# Swapping side chains on a minibinder for ribosomal protein uS7

The target was small ribosomal subunit protein uS7.

Target sequence: MPRRREVPKRDVLPDPKFGSVELTKFMNVLMIDGKKSVAERIVYGALEQIEKKTGKVAIEVFNEAIANAKPIVEVKSRRVGGANYQVPVEVRPSRRLALAMRWVRDAARKRGEKSMDLRLAGELIDASEGRGGALKKREEVHRMAEANKAFSHFRF

Starting binder sequence: SEEEEEAQLRELRKLKKKFKKVDKMSLSELLKLHNQVNKLYAKMIDNLDTSSEVVRRGIDLLYKYTKVLNKRIIKKAEEEEEDEEEDEDDE

Folding the sequences together gives this model.
Amino acid sequence: MPRRREVPKRDVLPDPKFGSVELTKFMNVLMIDGKKSVAERIVYGALEQIEKKTGKVAIEVFNEAIANAKPIVEVKSRRVGGANYQVPVEVRPSRRLALAMRWVRDAARKRGEKSMDLRLAGELIDASEGRGGALKKREEVHRMAEANKAFSHFRF
Amino acid sequence: SEEEEEAQLRELRKLKKKFKKVDKMSLSELLKLHNQVNKLYAKMIDNLDTSSEVVRRGIDLLYKYTKVLNKRIIKKAEEEEEDEEEDEDDE
């Protein structure tokens, strides 16, 4: 895969507590108005709540939640013979991660707990256990890809 | 978000009207409608509260439309392919 000619100098550093690049990426996904310290407090607060509620290692719950939320296939428009077809395609790894993080964020925001760290903790626990709003969106994406299975021979 | 929901539900109603004529559509028209249905489906699952009953019904309807359109597209494409057997084109 060729590198882009102008790659933004975008270093995603590991987070200071766990050394996880993915955790930092998630903080960036959660960030509002460039307020990274607020996003960090929410994420670390959620991890503390996960440990308190489950007794499990929080970073492992986070990793499992994100892994469970990643889509494998999605529908993409492909032009074949002058016509556009909606074709199931495998999702690239970087996009899988981006979609999973966005869906976890969005699902957490819609939860009823009183603060965002509690909402995120609940969503991460649910996703790690195979349920929750993020996994429901994953299921809907996969359902449409399956519906379009007959067009798989036009894959990219 | 309420504005997004209203806009997407309006688009859904337009697609419902087009779908009433699905039996008379050419392959080109079927593919265009199929693209519109899949695009709206993606918008709704990405942008709206999918726990809302109205939104979920819309999503499920678009899924059903996709399955119907897929069958018709495949059948019509096979019919046109048979008519063009002497000249092979990539699909």
């Amino acid at each position: 895969m060729p590198r882009r000619r102008e790659v933004p100098k975008r270093d995603v550093l590991p987070d200071p507590k766990f050394g996880s690049v993915e955790l930092t990426k998630f903080m960036n996904v959660l960030m509002i108005d460039g307020k990274k310290s607020v996003a960090e407090r929410i994420v670390y607060g959620a991890l503390e709540q996960i440990e308190k509620k489950t007794g499990k290692v929080a970073i492992e719950v986070f990793n499992e939640a994100i892994a469970n939320a990643k889509p494998i296939v999605e529908v993409k428009s492909r032009r074949v013979g002058g016509a556009n077809y909606q074709v199931p395609v495998e999702v690239r790894p970087s996009r899988r991660l981006a979609l999973a993080m966005r869906w976890v964020r969005d699902a957490a925001r819609k939860r009823g707990e009183k603060s965002m760290d509690l909402r995120l903790a609940g969503e991460l626990i649910d996703a790690s256990e195979g349920r929750g709003g993020a996994l429901k969106k994953r299921e809907e994406v996969h359902r449409m890809a399956e519906a379009n299975k007959a067009f798989s021979h036009f894959r990219f | 978000s309420e504005e997004e929901e209203e806009a997407q539900l309006r688009e859904l109603r337009k697609l419902k009207k087009k779908f009433k004529k699905v039996d008379k559509m050419s392959l080109s028209e079927l593919l265009k409608l199929h693209n519109q249905v899949n695009k709206l489906y993606a918008k709704m699952i990405d942008n709206l509260d999918t726990s809302s009953e109205v939104v979920r019904r819309g999503i499920d309807l678009l899924y059903k439309y996709t399955k119907v359109l897929n069958k018709r597209i495949i059948k019509k494409a096979e019919e046109e392919e048979e008519d063009e057997e002497e000249d092979e084109d990539d699909e």

All structures and outcomes described here were predicted by a model, and none was measured in the lab.

1. N70->Y made the binder far less likely to bind than the starting design, by the model. From binder helix 3, the asparagine had hydrogen-bonded to the target's N148 and A147 backbone while resting against its F151. The mutant could not be placed with confidence, perhaps because tyrosine was too bulky to keep those bonds.

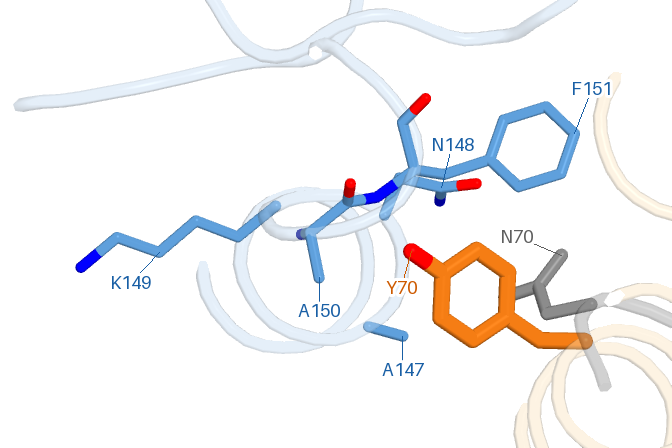
N70->Y beside target residues A147 to F151, with the old side chain gray, the new one orange and the target's residues blue. The close-ups each come from a single predicted structure, whose polar contacts are dashed; the discussion ignores those that don't recur across predictions.

2. D49->E + Y63->F + I74->V + E91->R ranked about level with the starting design, which stayed. Loop position 49 traded the target's K110 for its A107 and G133, while positions 74 and 91 remained marginal or out of contact. Like tyrosine, F63 lay against target residues R143 and A147, suggesting that the hydroxyl was dispensable.

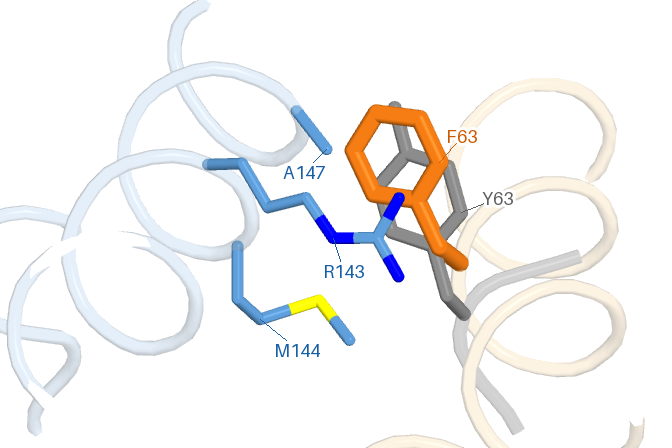
Y63->F with target residues R143, M144 and A147.

3. T50->V + Y63->Q was expected to be a much weaker binder. V50 gained contact with the target's K136, and Q63 hydrogen-bonded to the target's R143 backbone but left A147. Losing the aromatic ring may have cost more than the new bond repaid, though neither swap was tried alone.

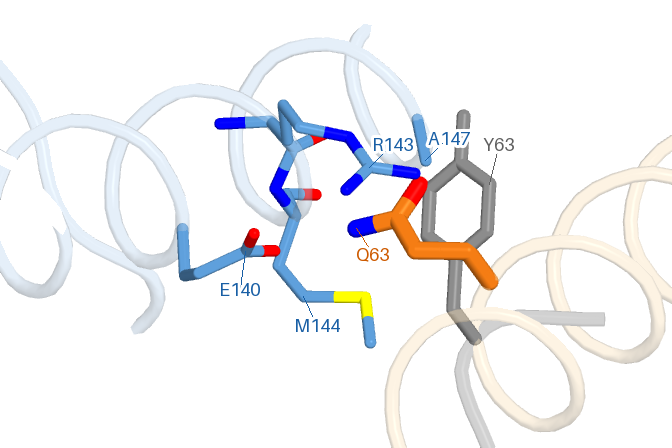
Y63->Q among target residues E140, R143, M144 and A147.

4. N38->I ranked higher and became the best design so far. This helix 2 position gave up a hydrogen bond to the target's N148, kept contact with its Q86 and added V75 and M144. Those two nonpolar neighbours probably suited a hydrophobic side chain better than an amide.

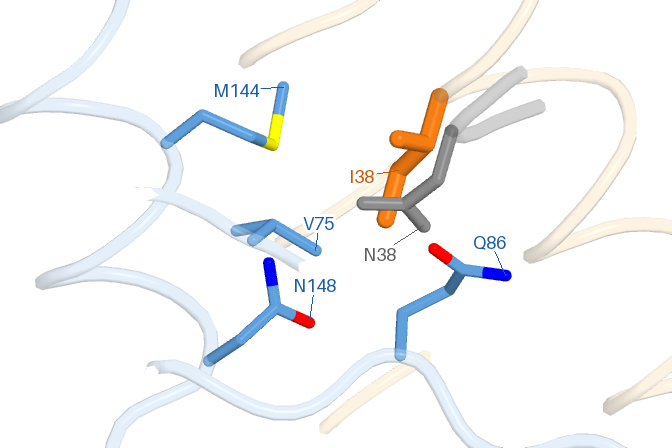
N38->I with target residues V75, Q86, M144 and N148.

5. I45->V + S51->E was more likely to bind, by the model, and both swaps were kept. The smaller valine still touched the target's K137 and E140, while E51 had no lasting partner. Nearby, binder D46 exchanged its salt bridge to target K137 for a backbone hydrogen bond, and binder N47 and L48 gained backbone bonds to target K110. The end of helix 2 may have settled into a better fit.

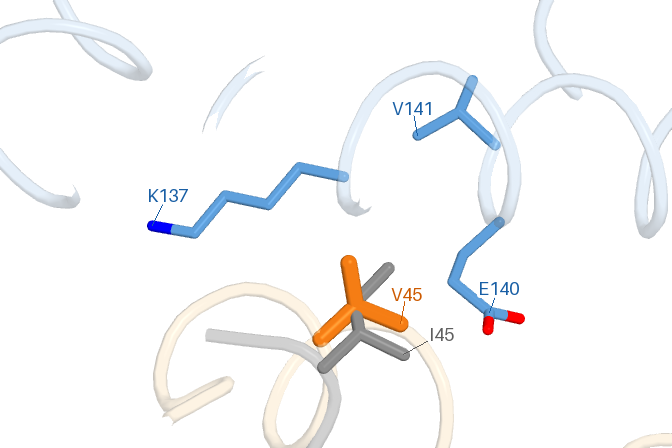
I45->V beside target residues K137, E140 and V141.

6. V54->K left the ranking essentially unchanged and was not kept. Neither side chain at this helix 3 position engaged the target consistently, which probably explained the indifference, although binder L48 lost contact with target K137.

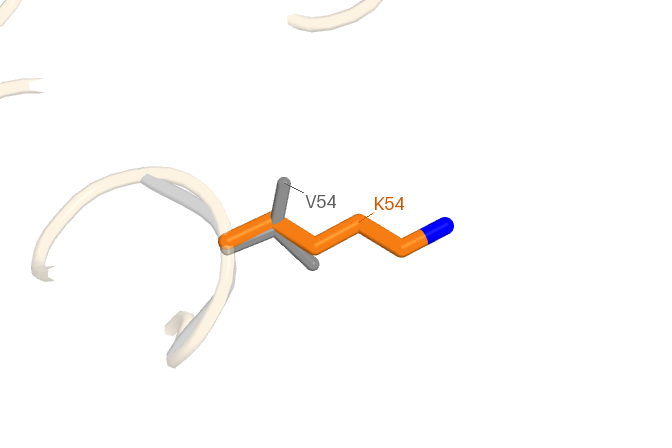
V54->K, with no target residue near enough to draw.

7. L31->I + V45->L + L48->H + T66->V ranked lower than the best design so far. Positions 31, 45 and 66 retained their partners, and I31 added the target's A83. H48 preserved the backbone bond to target K110 but lost leucine's packing against K136 and K137. Histidine may have suited those lysines' hydrocarbon stems less well, but any of the swaps could have contributed.

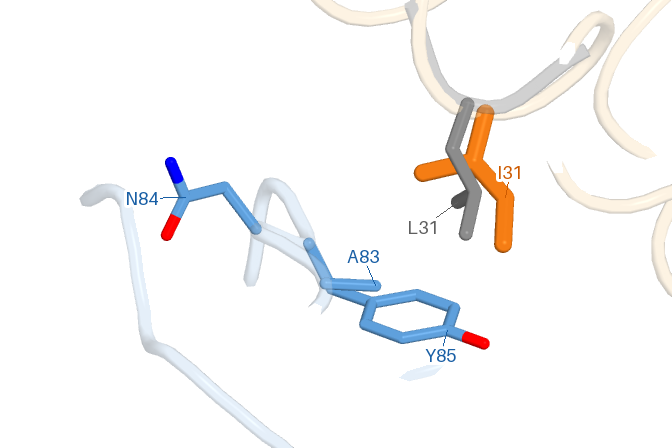
L31->I with target residues A83, N84 and Y85.

8. With I38->Y + L48->R + I59->T + I73->V, the model found binding far less likely. The original side chains had covered target residues Q86, M144, K136, K137, E140 and F151, and no reliable arrangement emerged for the mutant. Making several nonpolar contacts bulkier, more polar or smaller at once probably disturbed too much of the fit.

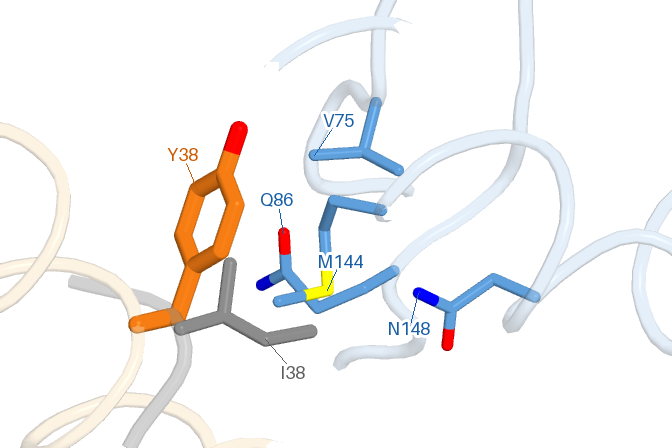
I38->Y laid onto the earlier design's pose, with target residues V75, Q86, M144 and N148.

9. N47->S made no real difference to the ranking and was set aside. At the end of helix 2, serine only grazed the target's K110, where asparagine had made a backbone hydrogen bond. Binder L48 also slipped off target K136 and K137, so neither that bond nor that packing seemed essential.

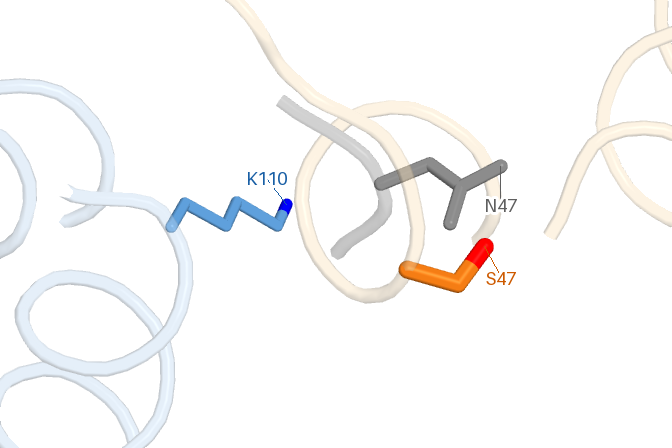
N47->S next to target residue K110.

10. L48->V + T66->I ranked far lower. I66 still met the target's M144, but V48 lost leucine's hold on the target, including the backbone bond to K110. Hydrogen bonds from binder Y41, D46 and N47 went too. Valine branches close to the backbone and may have reshaped the loop, although a cost from the larger I66 could not be excluded.

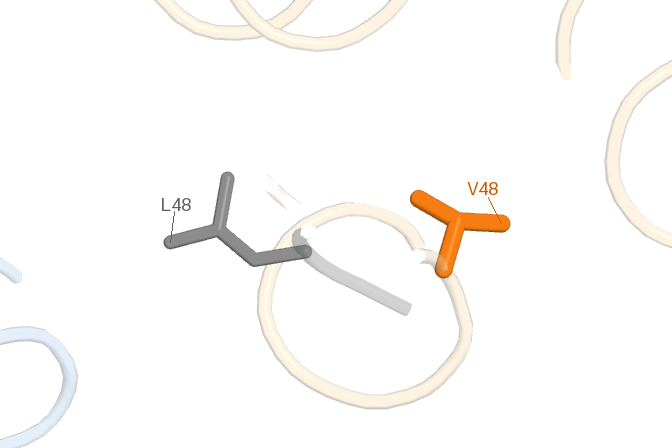
L48->V with the old binder laid onto the new pose and no target residue near enough to draw.

11. E4->L + A42->L + D46->E + N47->E was expected to be a stronger binder and became the best design so far. One carbon longer than aspartate, E46 kept its backbone bond to target K137 and added a salt bridge to R102 and a hydrogen bond to W103, despite the target's negative D106 nearby. Binder E51 and R56 gained salt bridges to target K136 and E140, respectively. With L4 out of contact and L42 and E47 only brushing the target, E46 was a plausible contributor, though never isolated.

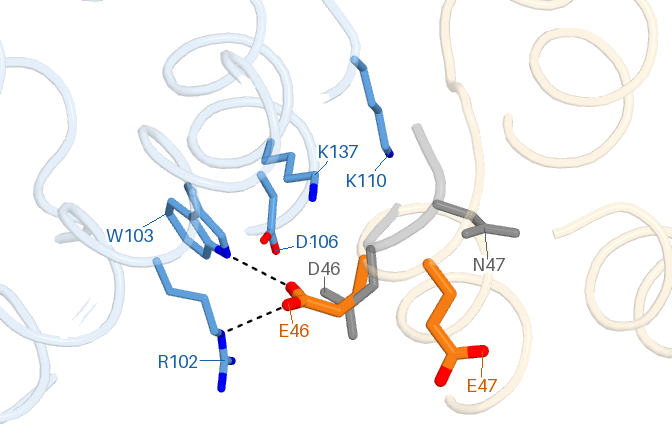
D46->E + N47->E with target residues R102, W103, D106, K110 and K137.

12. R56->A was about as likely to bind, by the model, and was not adopted. Alanine removed a salt bridge from helix 3 to the target's E140, but also a positive charge close to its R143. The lost attraction and relieved repulsion may have cancelled.

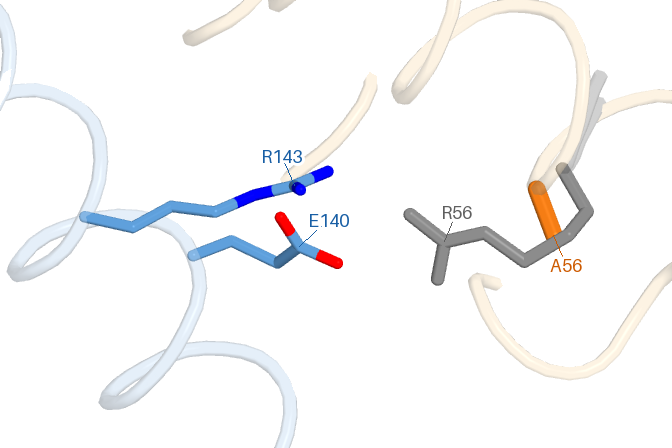
R56->A beside target residues E140 and R143.

13. L27->R + L42->D + E46->T + E47->R fell far down the ranking. R27 hydrogen-bonded to target Y85, D42 paired with target K137, and R47 remained peripheral. The short T46 bonded to the target's K110 and K137 but no longer reached R102 or W103. That loss, or a charge at 42 near the target's nonpolar V75 and V141, may have outweighed the gains.

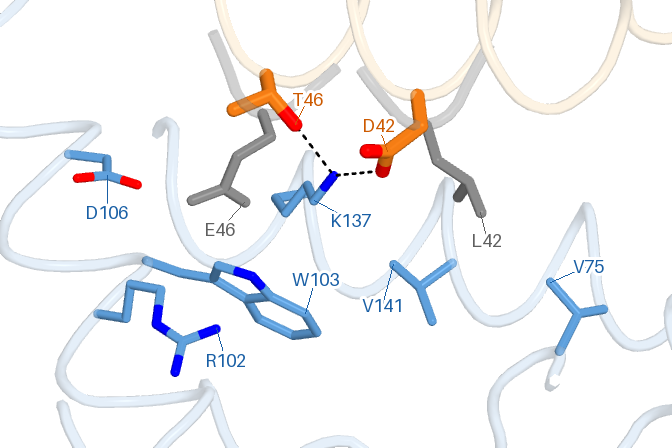
E46->T + L42->D with target residues V75, R102, W103, D106, K137 and V141.

14. H34->K + T66->F was predicted to be a much weaker binder. H34 had touched the target's Q86 and hydrogen-bonded to its N148, while T66 sat against target M144. The model found no convincing placement for the mutant. A flexible charge at 34 or a large ring at 66 could have disrupted this patch.

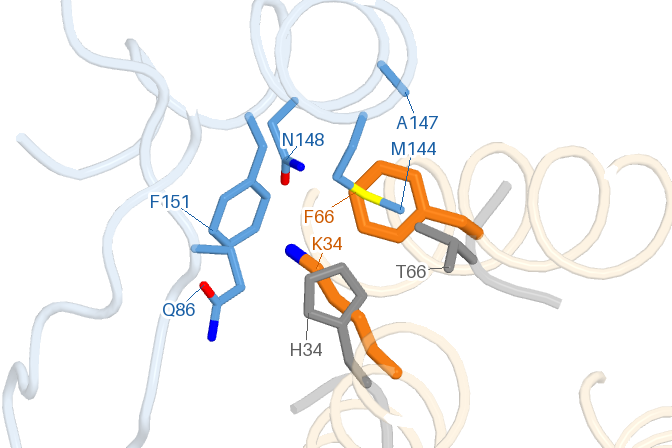
H34->K + T66->F with target residues Q86, M144, A147, N148 and F151.

15. L31->F + E51->L + D60->T + N70->G was far less likely to bind, by the model. F31 added contact with target A83, but L51 and T60 gave up salt bridges to target K136 and R143, and G70 lost the hydrogen bonds to target A147 and N148. The binder shifted, and its H34 also let go of N148. Together, those polar contacts had probably held it in register.

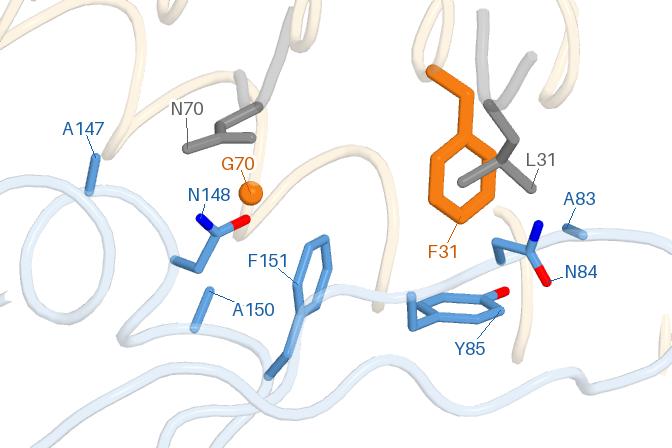
L31->F + N70->G with target residues A83 to Y85, A147, N148, A150 and F151.

16. I38->Q + E46->W + D60->E + I74->F ranked much lower. Q38 added a hydrogen bond to target N148, E60 kept the salt bridge to target R143, and F74 traded the target's F151 for F154. W46 lay against target R102 and W103 without glutamate's polar bonds. Losing those, or making position 38 polar again, may have hurt.

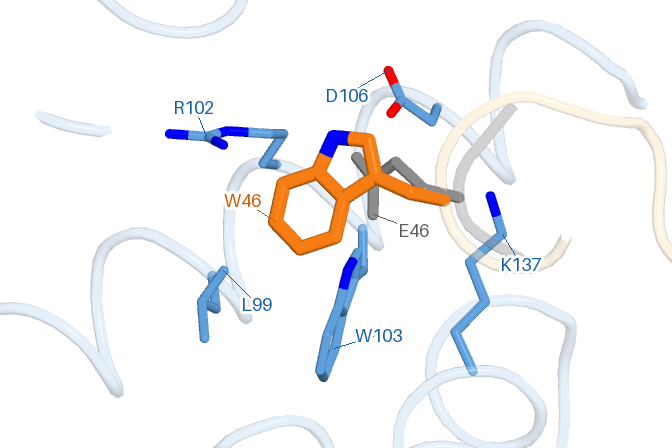
E46->W among target residues L99, R102, W103, D106 and K137.

17. I38->L + E46->F gave what was expected to be a weaker binder. Leucine kept isoleucine's partners and also touched the target's V75. F46 rested against target W103, K137 and V141 but could not form the salt bridge to R102, again hinting that packing was a poor substitute there. Leucine's different shape might also have mattered.

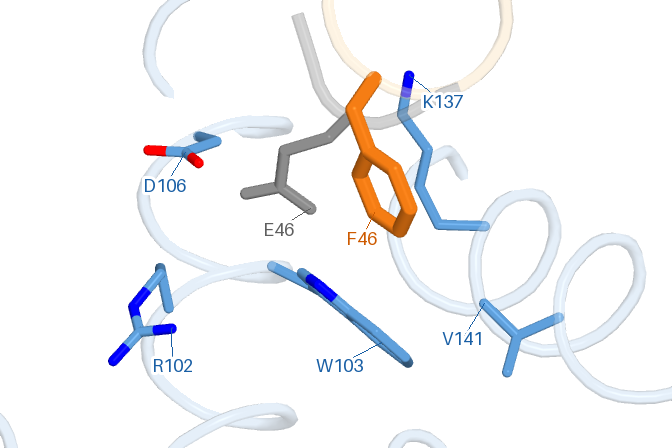
E46->F with target residues R102, W103, D106, K137 and V141.

18. F19->Y + I38->N ranked lower. Position 19, in helix 1, had no stable target contact either way. N38 regained its hydrogen bond to target N148 and still touched Q86 and M144, so the contacts alone did not explain the drop. The result did agree with mutant 4 in suggesting a preference for isoleucine.

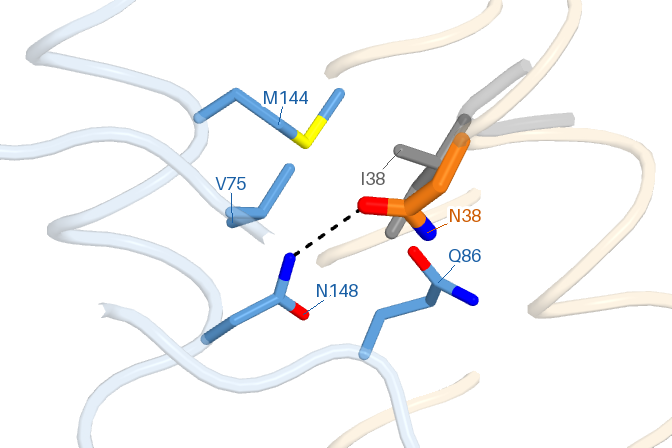
I38->N beside target residues V75, Q86, M144 and N148.

The best design overall was mutant 11, which carried E4->L + N38->I + A42->L + I45->V + D46->E + N47->E + S51->E. It ranked far higher than the start, and its interface was predicted with confidence.

Final binder sequence: SEELEEAQLRELRKLKKKFKKVDKMSLSELLKLHNQVIKLYLKMVEELDTESEVVRRGIDLLYKYTKVLNKRIIKKAEEEEEDEEEDEDDE

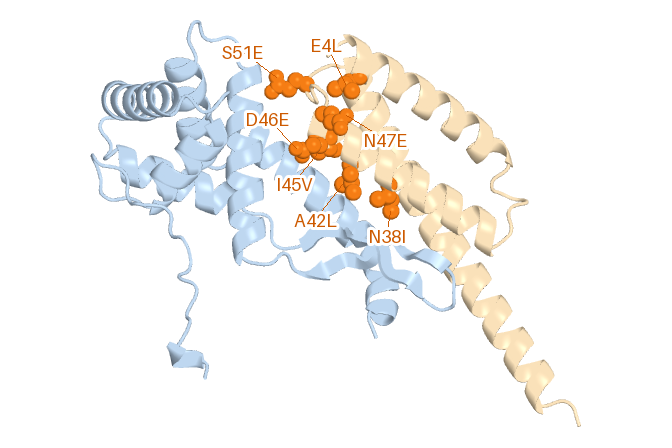
The final complex, with the target pale blue, the binder pale orange and side chains that differ from the start as orange spheres.

The predictions favored a binder that met uS7 with helices 2 and 3 and the loop between them. The clearest preference was for hydrophobic isoleucine at 38, against the target's Q86 and M144. Around it, binder H34 and N70 hydrogen-bonded to target N148, Y41 and T66 leaned on target M144, and I73 and I74 covered target F151. On the less certain evidence of combined swaps, the model also favored glutamate at 46 to reach the target's R102 and W103, valine at 45, leucine at 48, an aromatic ring at 63, and acids at 51 and 60 facing target K136 and R143.

The changes to avoid, by the same predictions, were replacing N70, putting a polar side chain at 38, trading E46 for a ring or threonine, and combining lysine at 34 with a ring at 66. An extra hydrogen bond did not guarantee a higher rank, and matching each side chain's size and polarity to its patch of the target appeared to matter more.